The target was a bacterial DUF3143 domain-containing protein.

Target sequence: MTLPSSDTPLYNHALPAIEQWLEDQGCEQDRTELHCWRVERPSWNAELVLDVDHVSVRYINAEGGVQDVQRSFKYSLSRRDIEEAIFSGP

Starting binder sequence: SLPSPKEFLTFLLGLYLEFRKILKKMMDNGIVKDGSKEVEELWSNLKSSVRSIFDAYDKAIAAQ

A model of the two together, with the target as the first chain:
């Protein structure tokens, strides 16, 4: 499936396209809660939750239990803006 | 006529969220067991249905 251009708002993506984009970023969909996703990077881990009008990301602190950082992004933002915000890390 | 892409995305994500709510109630009432093969199959079936609904929507848009 071809993704819309990266300057397209995320809400103009079909759900399968959003799911493909997350897989391309190295995220793994939860086997049961399909709106929940996980990603592991060398210096950080995160959980993503797709709500109806925004995505929430929670960065799990790798420093042994220091507080998690949580951010939310409206789907009115472009895929590029959301991608840079999430996958650049906490 | 057809819902907009934004409305359709909202609808499909809403299905995931409503299904989660119903399934949690079924588990709380002992109808199914959390972590069971049956629960995994129910989610897999939902994912397949969502893809079929998207395919139908995509064909309808292309026909306009």
């Amino acid at each position: 499936m071809t993704l819309p251009s990266s300057d397209t708002p995320l809400y103009n993506h079909a759900l399968p396209a959003i799911e493909q984009w997350l897989e391309d970023q190295g995220c793994e969909q939860d086997r049961t809660e399909l709106h929940c996703w996980r990603v592991e990077r060398p210096s950080w881990n995160a959980e993503l939750v797709l709500d109806v009008d925004h995505v929430s990301v929670r960065y799990i602190n790798a420093e042994g239990g220091v507080q998690d950082v949580q951010r939310s992004f409206k789907y009115s933002l472009s895929r590029r803006d959301i991608e840079e915000a999430i996958f650049s890390g906490p | 006529s057809l819902p907009s892409p934004k409305e359709f995305l909202t609808f499909l994500l809403g299905l995931y969220l409503e299904f989660r709510k119903i399934l949690k109630k079924m588990m709380d009432n002992g109808i199914v067991k959390d972590g069971s093969k049956e629960v995994e199959e129910l989610w897999s079936n939902l994912k397949s249905s969502v893809r079929s609904i998207f395919d139908a929507y995509d064909k309808a848009i292309a026909a306009q």

All structures and binding effects described here, however plausible, were computed rather than measured.

The first trial, Thr10Ala in the binder's first helix, was expected to enhance affinity and became the running best. Threonine had rested against target Val52, which alanine only grazed, while binder Leu13 gained a contact with target Asp51. The smaller side chain may have let the helix settle more favorably.

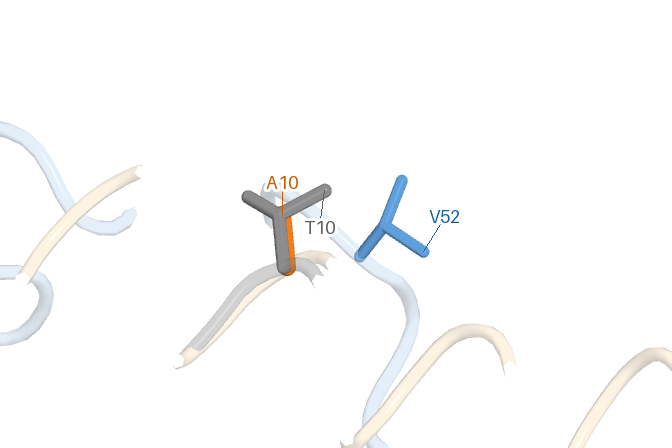
Thr10Ala beside target Val52, with the old side chain in gray, the new one in orange and the target residue in blue. Each close-up shows one of several predicted models, with close polar atoms joined by dashes; only those that persist from model to model count as bonds in the text.

With Tyr16Ser, also in the first helix, predicted binding was far weaker. The tyrosine had lain against target Leu15, Leu34 and His35 and formed a hydrogen bond to Glu19. The variant could not be placed reliably on the target, probably because serine was too short to span these residues.

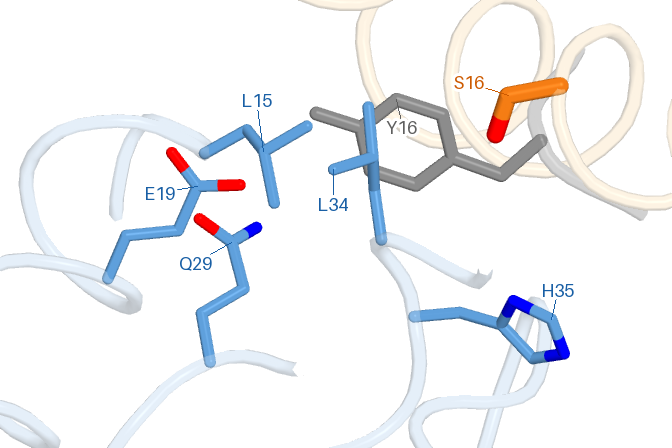
Tyr16Ser laid onto the earlier design's pose, with target Leu15, Glu19, Leu34 and His35.

Trp43Tyr, in the second helix, was predicted to destabilize the complex greatly. Tyrosine retained tryptophan's contacts with target Thr32 and Leu34 but not Glu33. Elsewhere, binder Leu46 and Arg51 reached target Leu34 and Pro16, respectively, and binder Leu13 left target Asp51. These mixed changes did not readily explain so large a penalty.

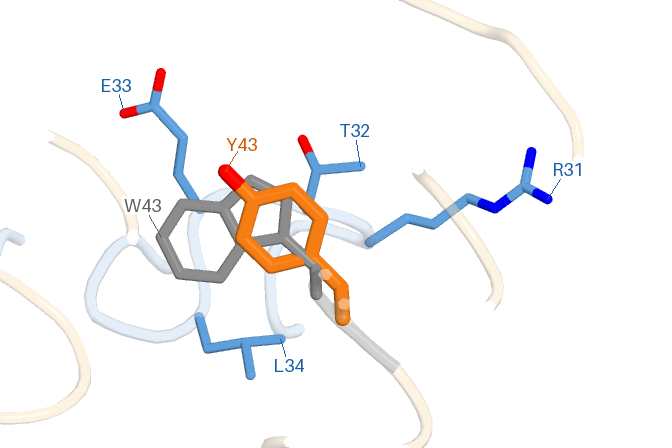
Trp43Tyr beside target Arg31, Thr32, Glu33 and Leu34.

The double substitution Trp43Gln/Lys47Trp was expected to reduce affinity sharply. It removed both the ring that had covered target Thr32, Glu33 and Leu34 and the lysine that had touched Leu34 and hydrogen-bonded to target Gln29. No dependable model of the complex emerged, and the two effects could not be separated.

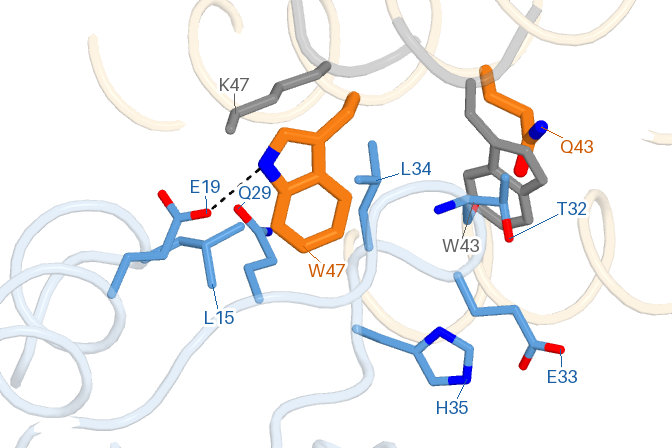
Trp43Gln/Lys47Trp with target residues including Gln29, Thr32, Glu33 and Leu34.

Tyr16Phe/Leu17Lys was predicted to be strongly deleterious. Phenylalanine lacked the hydroxyl that had bonded to target Glu19, and lysine put a charge where leucine had met target His35 and Asp51. The binding geometry became uncertain, and either substitution, or their combination, could have been responsible.

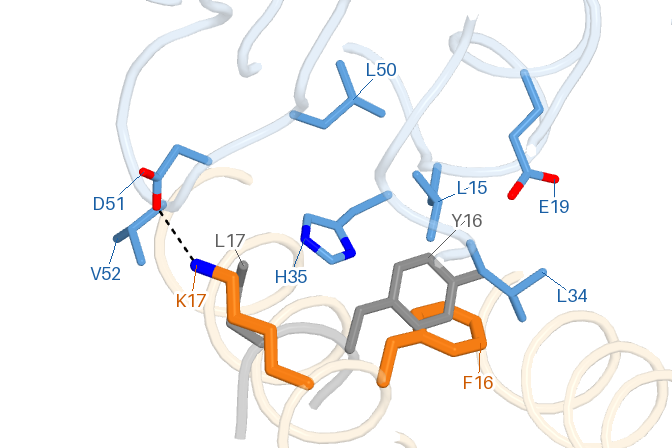
Tyr16Phe/Leu17Lys with target residues including Leu15, Glu19, His35 and Asp51.

Leu13Phe was predicted to diminish binding severely. This first-helix leucine had nestled among target Leu15, Leu50, Asp51, Val52 and Tyr75. Although phenylalanine was also hydrophobic, it yielded no trustworthy bound structure, suggesting that this largely nonpolar site could not accommodate a bigger, rigid ring.

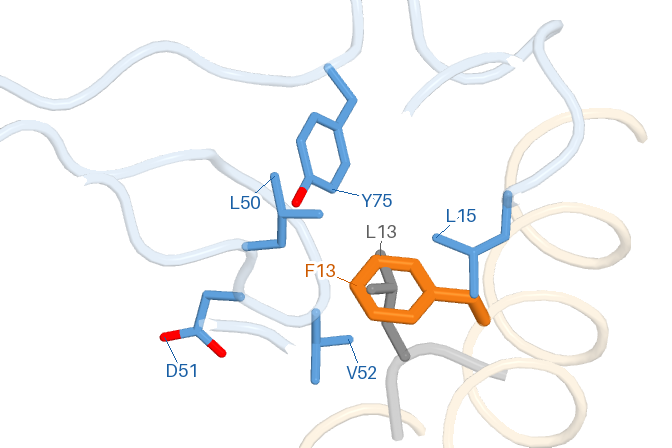
Leu13Phe among target Leu15, Leu50, Asp51, Val52 and Tyr75.

Predicted binding was far stronger with Phe54Gln, in the second helix, and the substitution joined Thr10Ala in the running best. Glutamine gave up phenylalanine's contact with target Met1, stayed against Ala14 and Pro16, and added a hydrogen bond to the backbone of Leu15. Its amide plausibly satisfied a polar group that the ring could not. Binder Leu9, Ala10 and Arg51 also gained packing against target Tyr75, Val52 and Pro16, respectively.

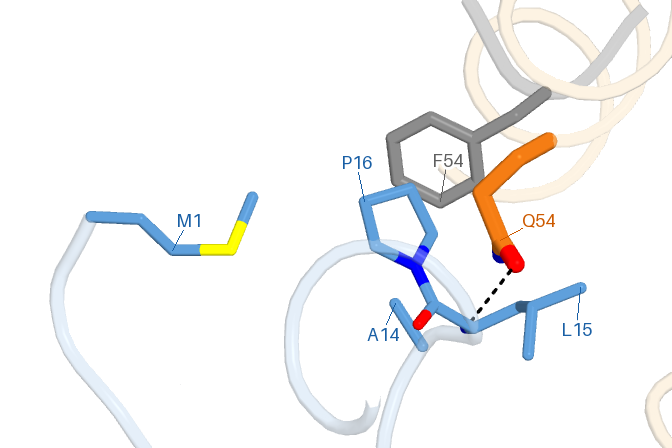
Phe54Gln beside target Met1, Ala14, Leu15 and Pro16.

Arg20Ala, in the first helix, was predicted to be neutral and was not retained. Arginine had leaned on target Glu33 and His35, forming a salt bridge with the former, whereas alanine scarcely reached either. The hydrogen bond from binder Tyr16 to target Glu19 also disappeared. Neither polar interaction therefore seemed indispensable in this setting.

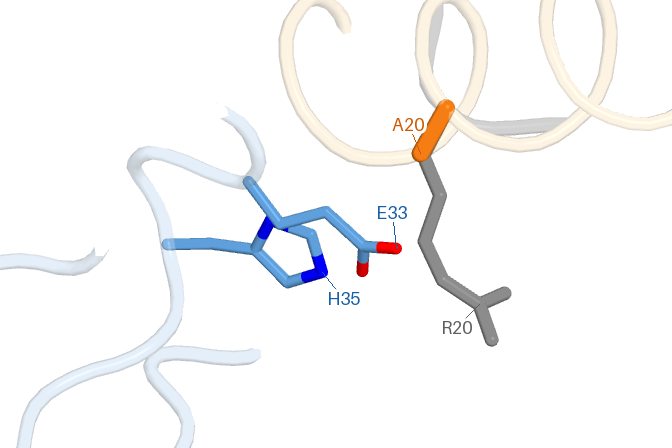
Arg20Ala beside target Glu33 and His35.

The next trial, Leu17Ser, was expected to reduce affinity. Leucine had bridged target His35 and Asp51, but serine made no lasting contact, and binder Ala10 lost its packing against target Val52. A short side chain apparently left this patch uncovered.

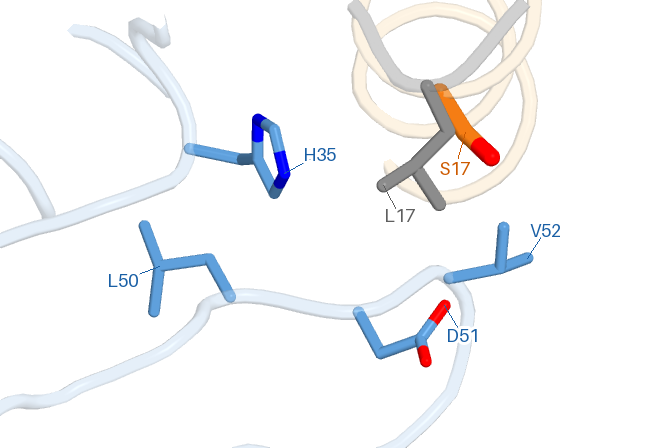
Leu17Ser with target His35, Leu50, Asp51 and Val52.

Pro5Ser, early in the first helix, left predicted binding about the same and was set aside. Proline had only brushed target Tyr11 and Asn12, while serine formed hydrogen bonds to Asn12 and the Tyr11 backbone. These may merely have replaced comparable bonds to water.

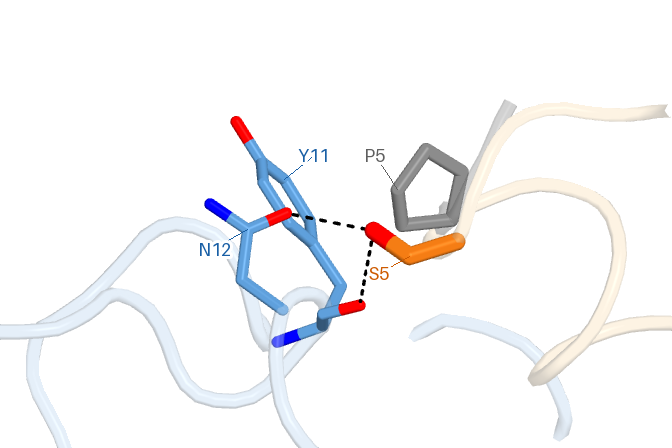
Pro5Ser beside target Tyr11 and Asn12.

Trp43Val/Arg51Tyr was predicted to stabilize the complex, and both second-helix substitutions entered the running best. Valine still met target Thr32 and Leu34, though not Glu33. Tyrosine preserved arginine's contact with target Pro16 and added packing and a hydrogen bond to Glu19. Binder Lys47 gained a salt bridge to that same glutamate, and binder Leu46 came against target Leu34. The richer network around Glu19 may have outweighed the loss of tryptophan, but neither substitution was tested alone.

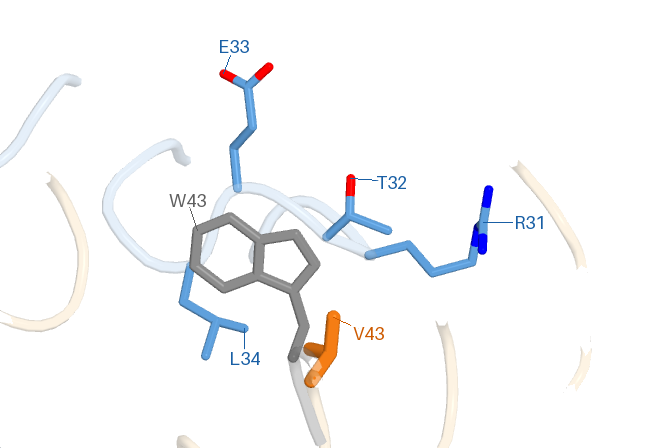
Trp43Val beside target Arg31, Thr32, Glu33 and Leu34.

Gly14Met, in the first helix, was expected to have little effect on affinity and was not carried forward. Like glycine, methionine only skirted target Val52, so its added hydrophobic surface apparently found little to cover. Binder Leu17 and Leu46 lost their respective contacts with target Asp51 and Leu34.

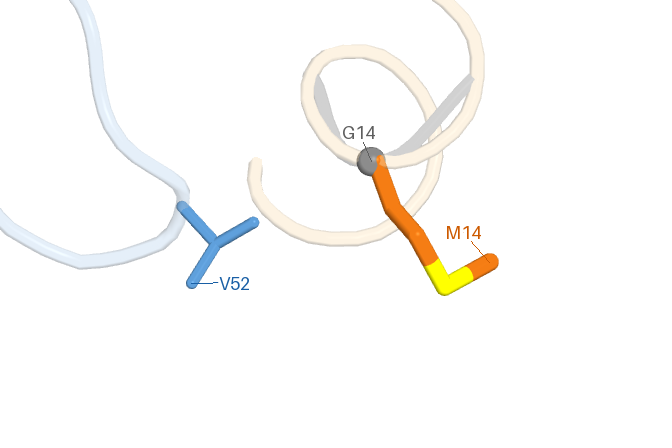
Gly14Met beside target Val52.

Lys47Arg was predicted to be neutral, so lysine stayed. Both side chains formed a salt bridge with target Glu19 and a hydrogen bond with Gln29, suggesting that either long, positively charged residue could serve.

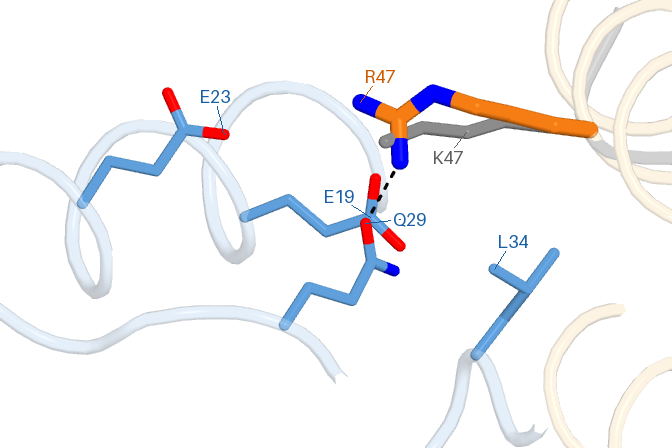
Lys47Arg with target Glu19, Glu23, Gln29 and Leu34.

For Lys47Phe/Gln54Met, predicted binding was much weaker. These nonpolar replacements could not reproduce lysine's bonds to target Glu19 and Gln29 or glutamine's bond to the target Leu15 backbone. No reliable arrangement of the complex was obtained. The loss of polar partners was a likely cause, although each substitution's share remained unknown.

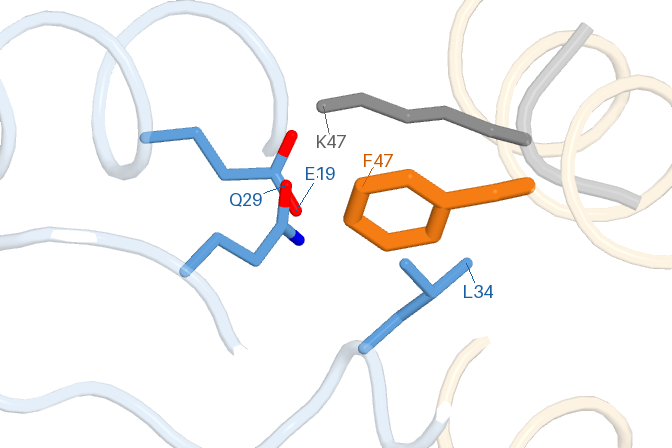
Lys47Phe laid onto the earlier design's pose, with target Glu19, Gln29 and Leu34.

Tyr16Arg was predicted to diminish binding. Arginine formed a salt bridge with target Glu19 and still touched Leu34, but lacked tyrosine's contacts with Leu15 and His35. Meanwhile, binder Lys47 lost its own bridge to Glu19, and binder Leu46 parted from Leu34. The variant seemed to have exchanged one ion pair for another while sacrificing aromatic packing.

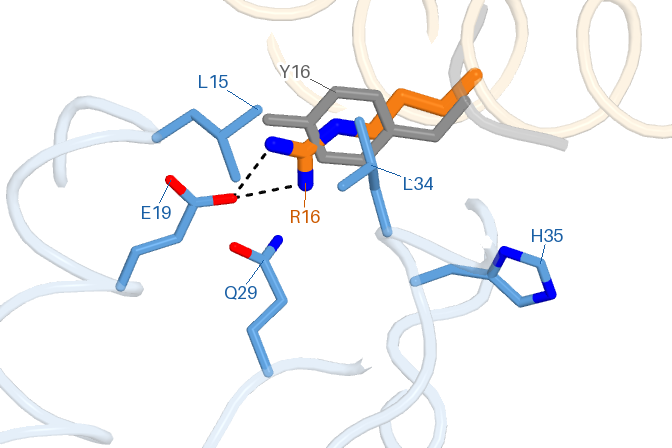
Tyr16Arg among target Leu15, Glu19, Gln29, Leu34 and His35.

With Leu17Glu, predicted binding was essentially unchanged, and the running best stood. Glutamate maintained the contact with target His35 but brought a negative charge close to target Asp51. Any repulsion appeared tolerable, perhaps because the side chain, unlike serine, still reached the histidine.

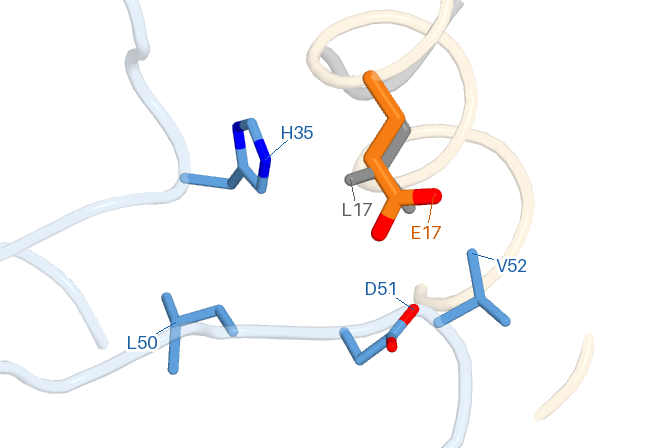
Leu17Glu with target His35, Leu50, Asp51 and Val52.

Leu17Arg introduced the opposite charge and was predicted to be neutral, leaving leucine in place. Arginine lay against target His35, hydrogen-bonded to it and formed a salt bridge with Asp51. Binder Arg20 and Leu23 gained contacts with target Thr32, while binder Leu46 lost target Leu34. The similar outcomes for leucine, glutamate and arginine suggested that reaching His35 mattered more than charge.

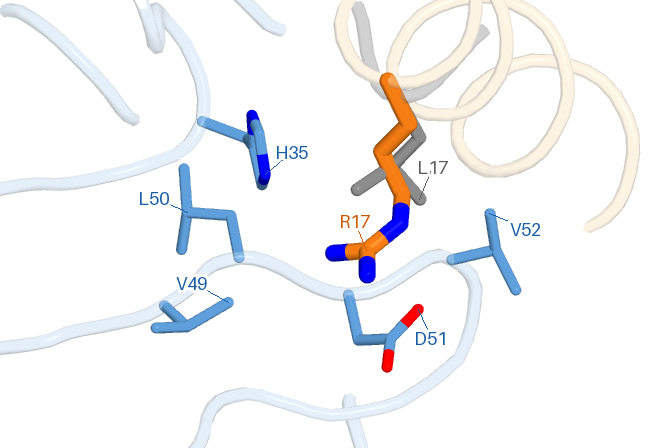
Leu17Arg with target His35, Val49, Leu50, Asp51 and Val52.

Asn45Asp, in the second helix, was expected to leave affinity much as it was and was not adopted. Neither side chain made sustained contact with the target, which probably explained the indifference to the added charge.

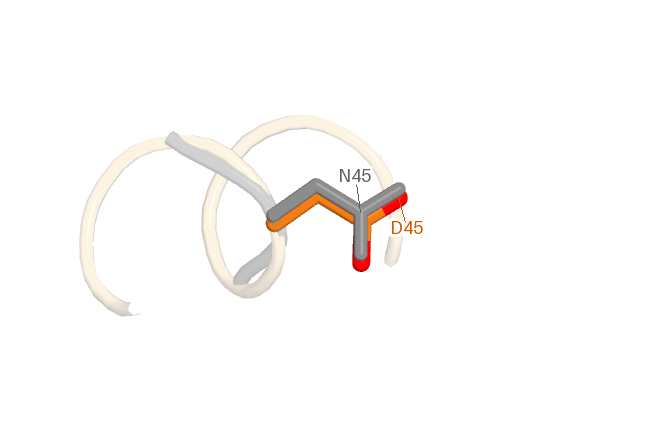
Asn45Asp, with no target residue close enough to be drawn.

The best design overall carried Thr10Ala/Trp43Val/Arg51Tyr/Phe54Gln. Its interface was modelled with confidence, and its predicted binding was far stronger than that of the starting binder.

Final binder sequence: SLPSPKEFLAFLLGLYLEFRKILKKMMDNGIVKDGSKEVEELVSNLKSSVYSIQDAYDKAIAAQ

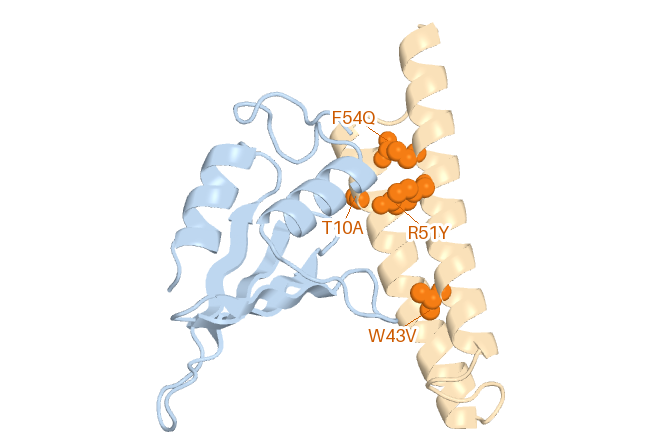
The whole final complex, with the target in pale blue, the binder in pale orange and the side chains that differ from the start as orange spheres.

Against this target, the predictions favored a first helix that supplied close hydrophobic packing: binder Leu9, Leu12, Leu13 and Tyr16 around target Leu15, a small residue at position 10 facing target Val52, and a side chain at 17 long enough to reach target His35. On the second helix they favored well-placed polar groups: glutamine at 54 for the target Leu15 backbone, lysine or arginine at 47 for target Glu19 and Gln29, and tyrosine at 51 for target Pro16 and Glu19, together with valine at 43 against target Thr32 and Leu34.

They disfavored phenylalanine at binder position 13, serine or arginine at 16, serine at 17, and an isolated change from tryptophan to tyrosine at 43, as well as Tyr16Phe/Leu17Lys and both pairs that put an aromatic residue at 47. The substitutions tried at 5, 14, 20 and 45 mattered little, and an extra hydrogen bond or salt bridge did not by itself ensure stronger predicted binding.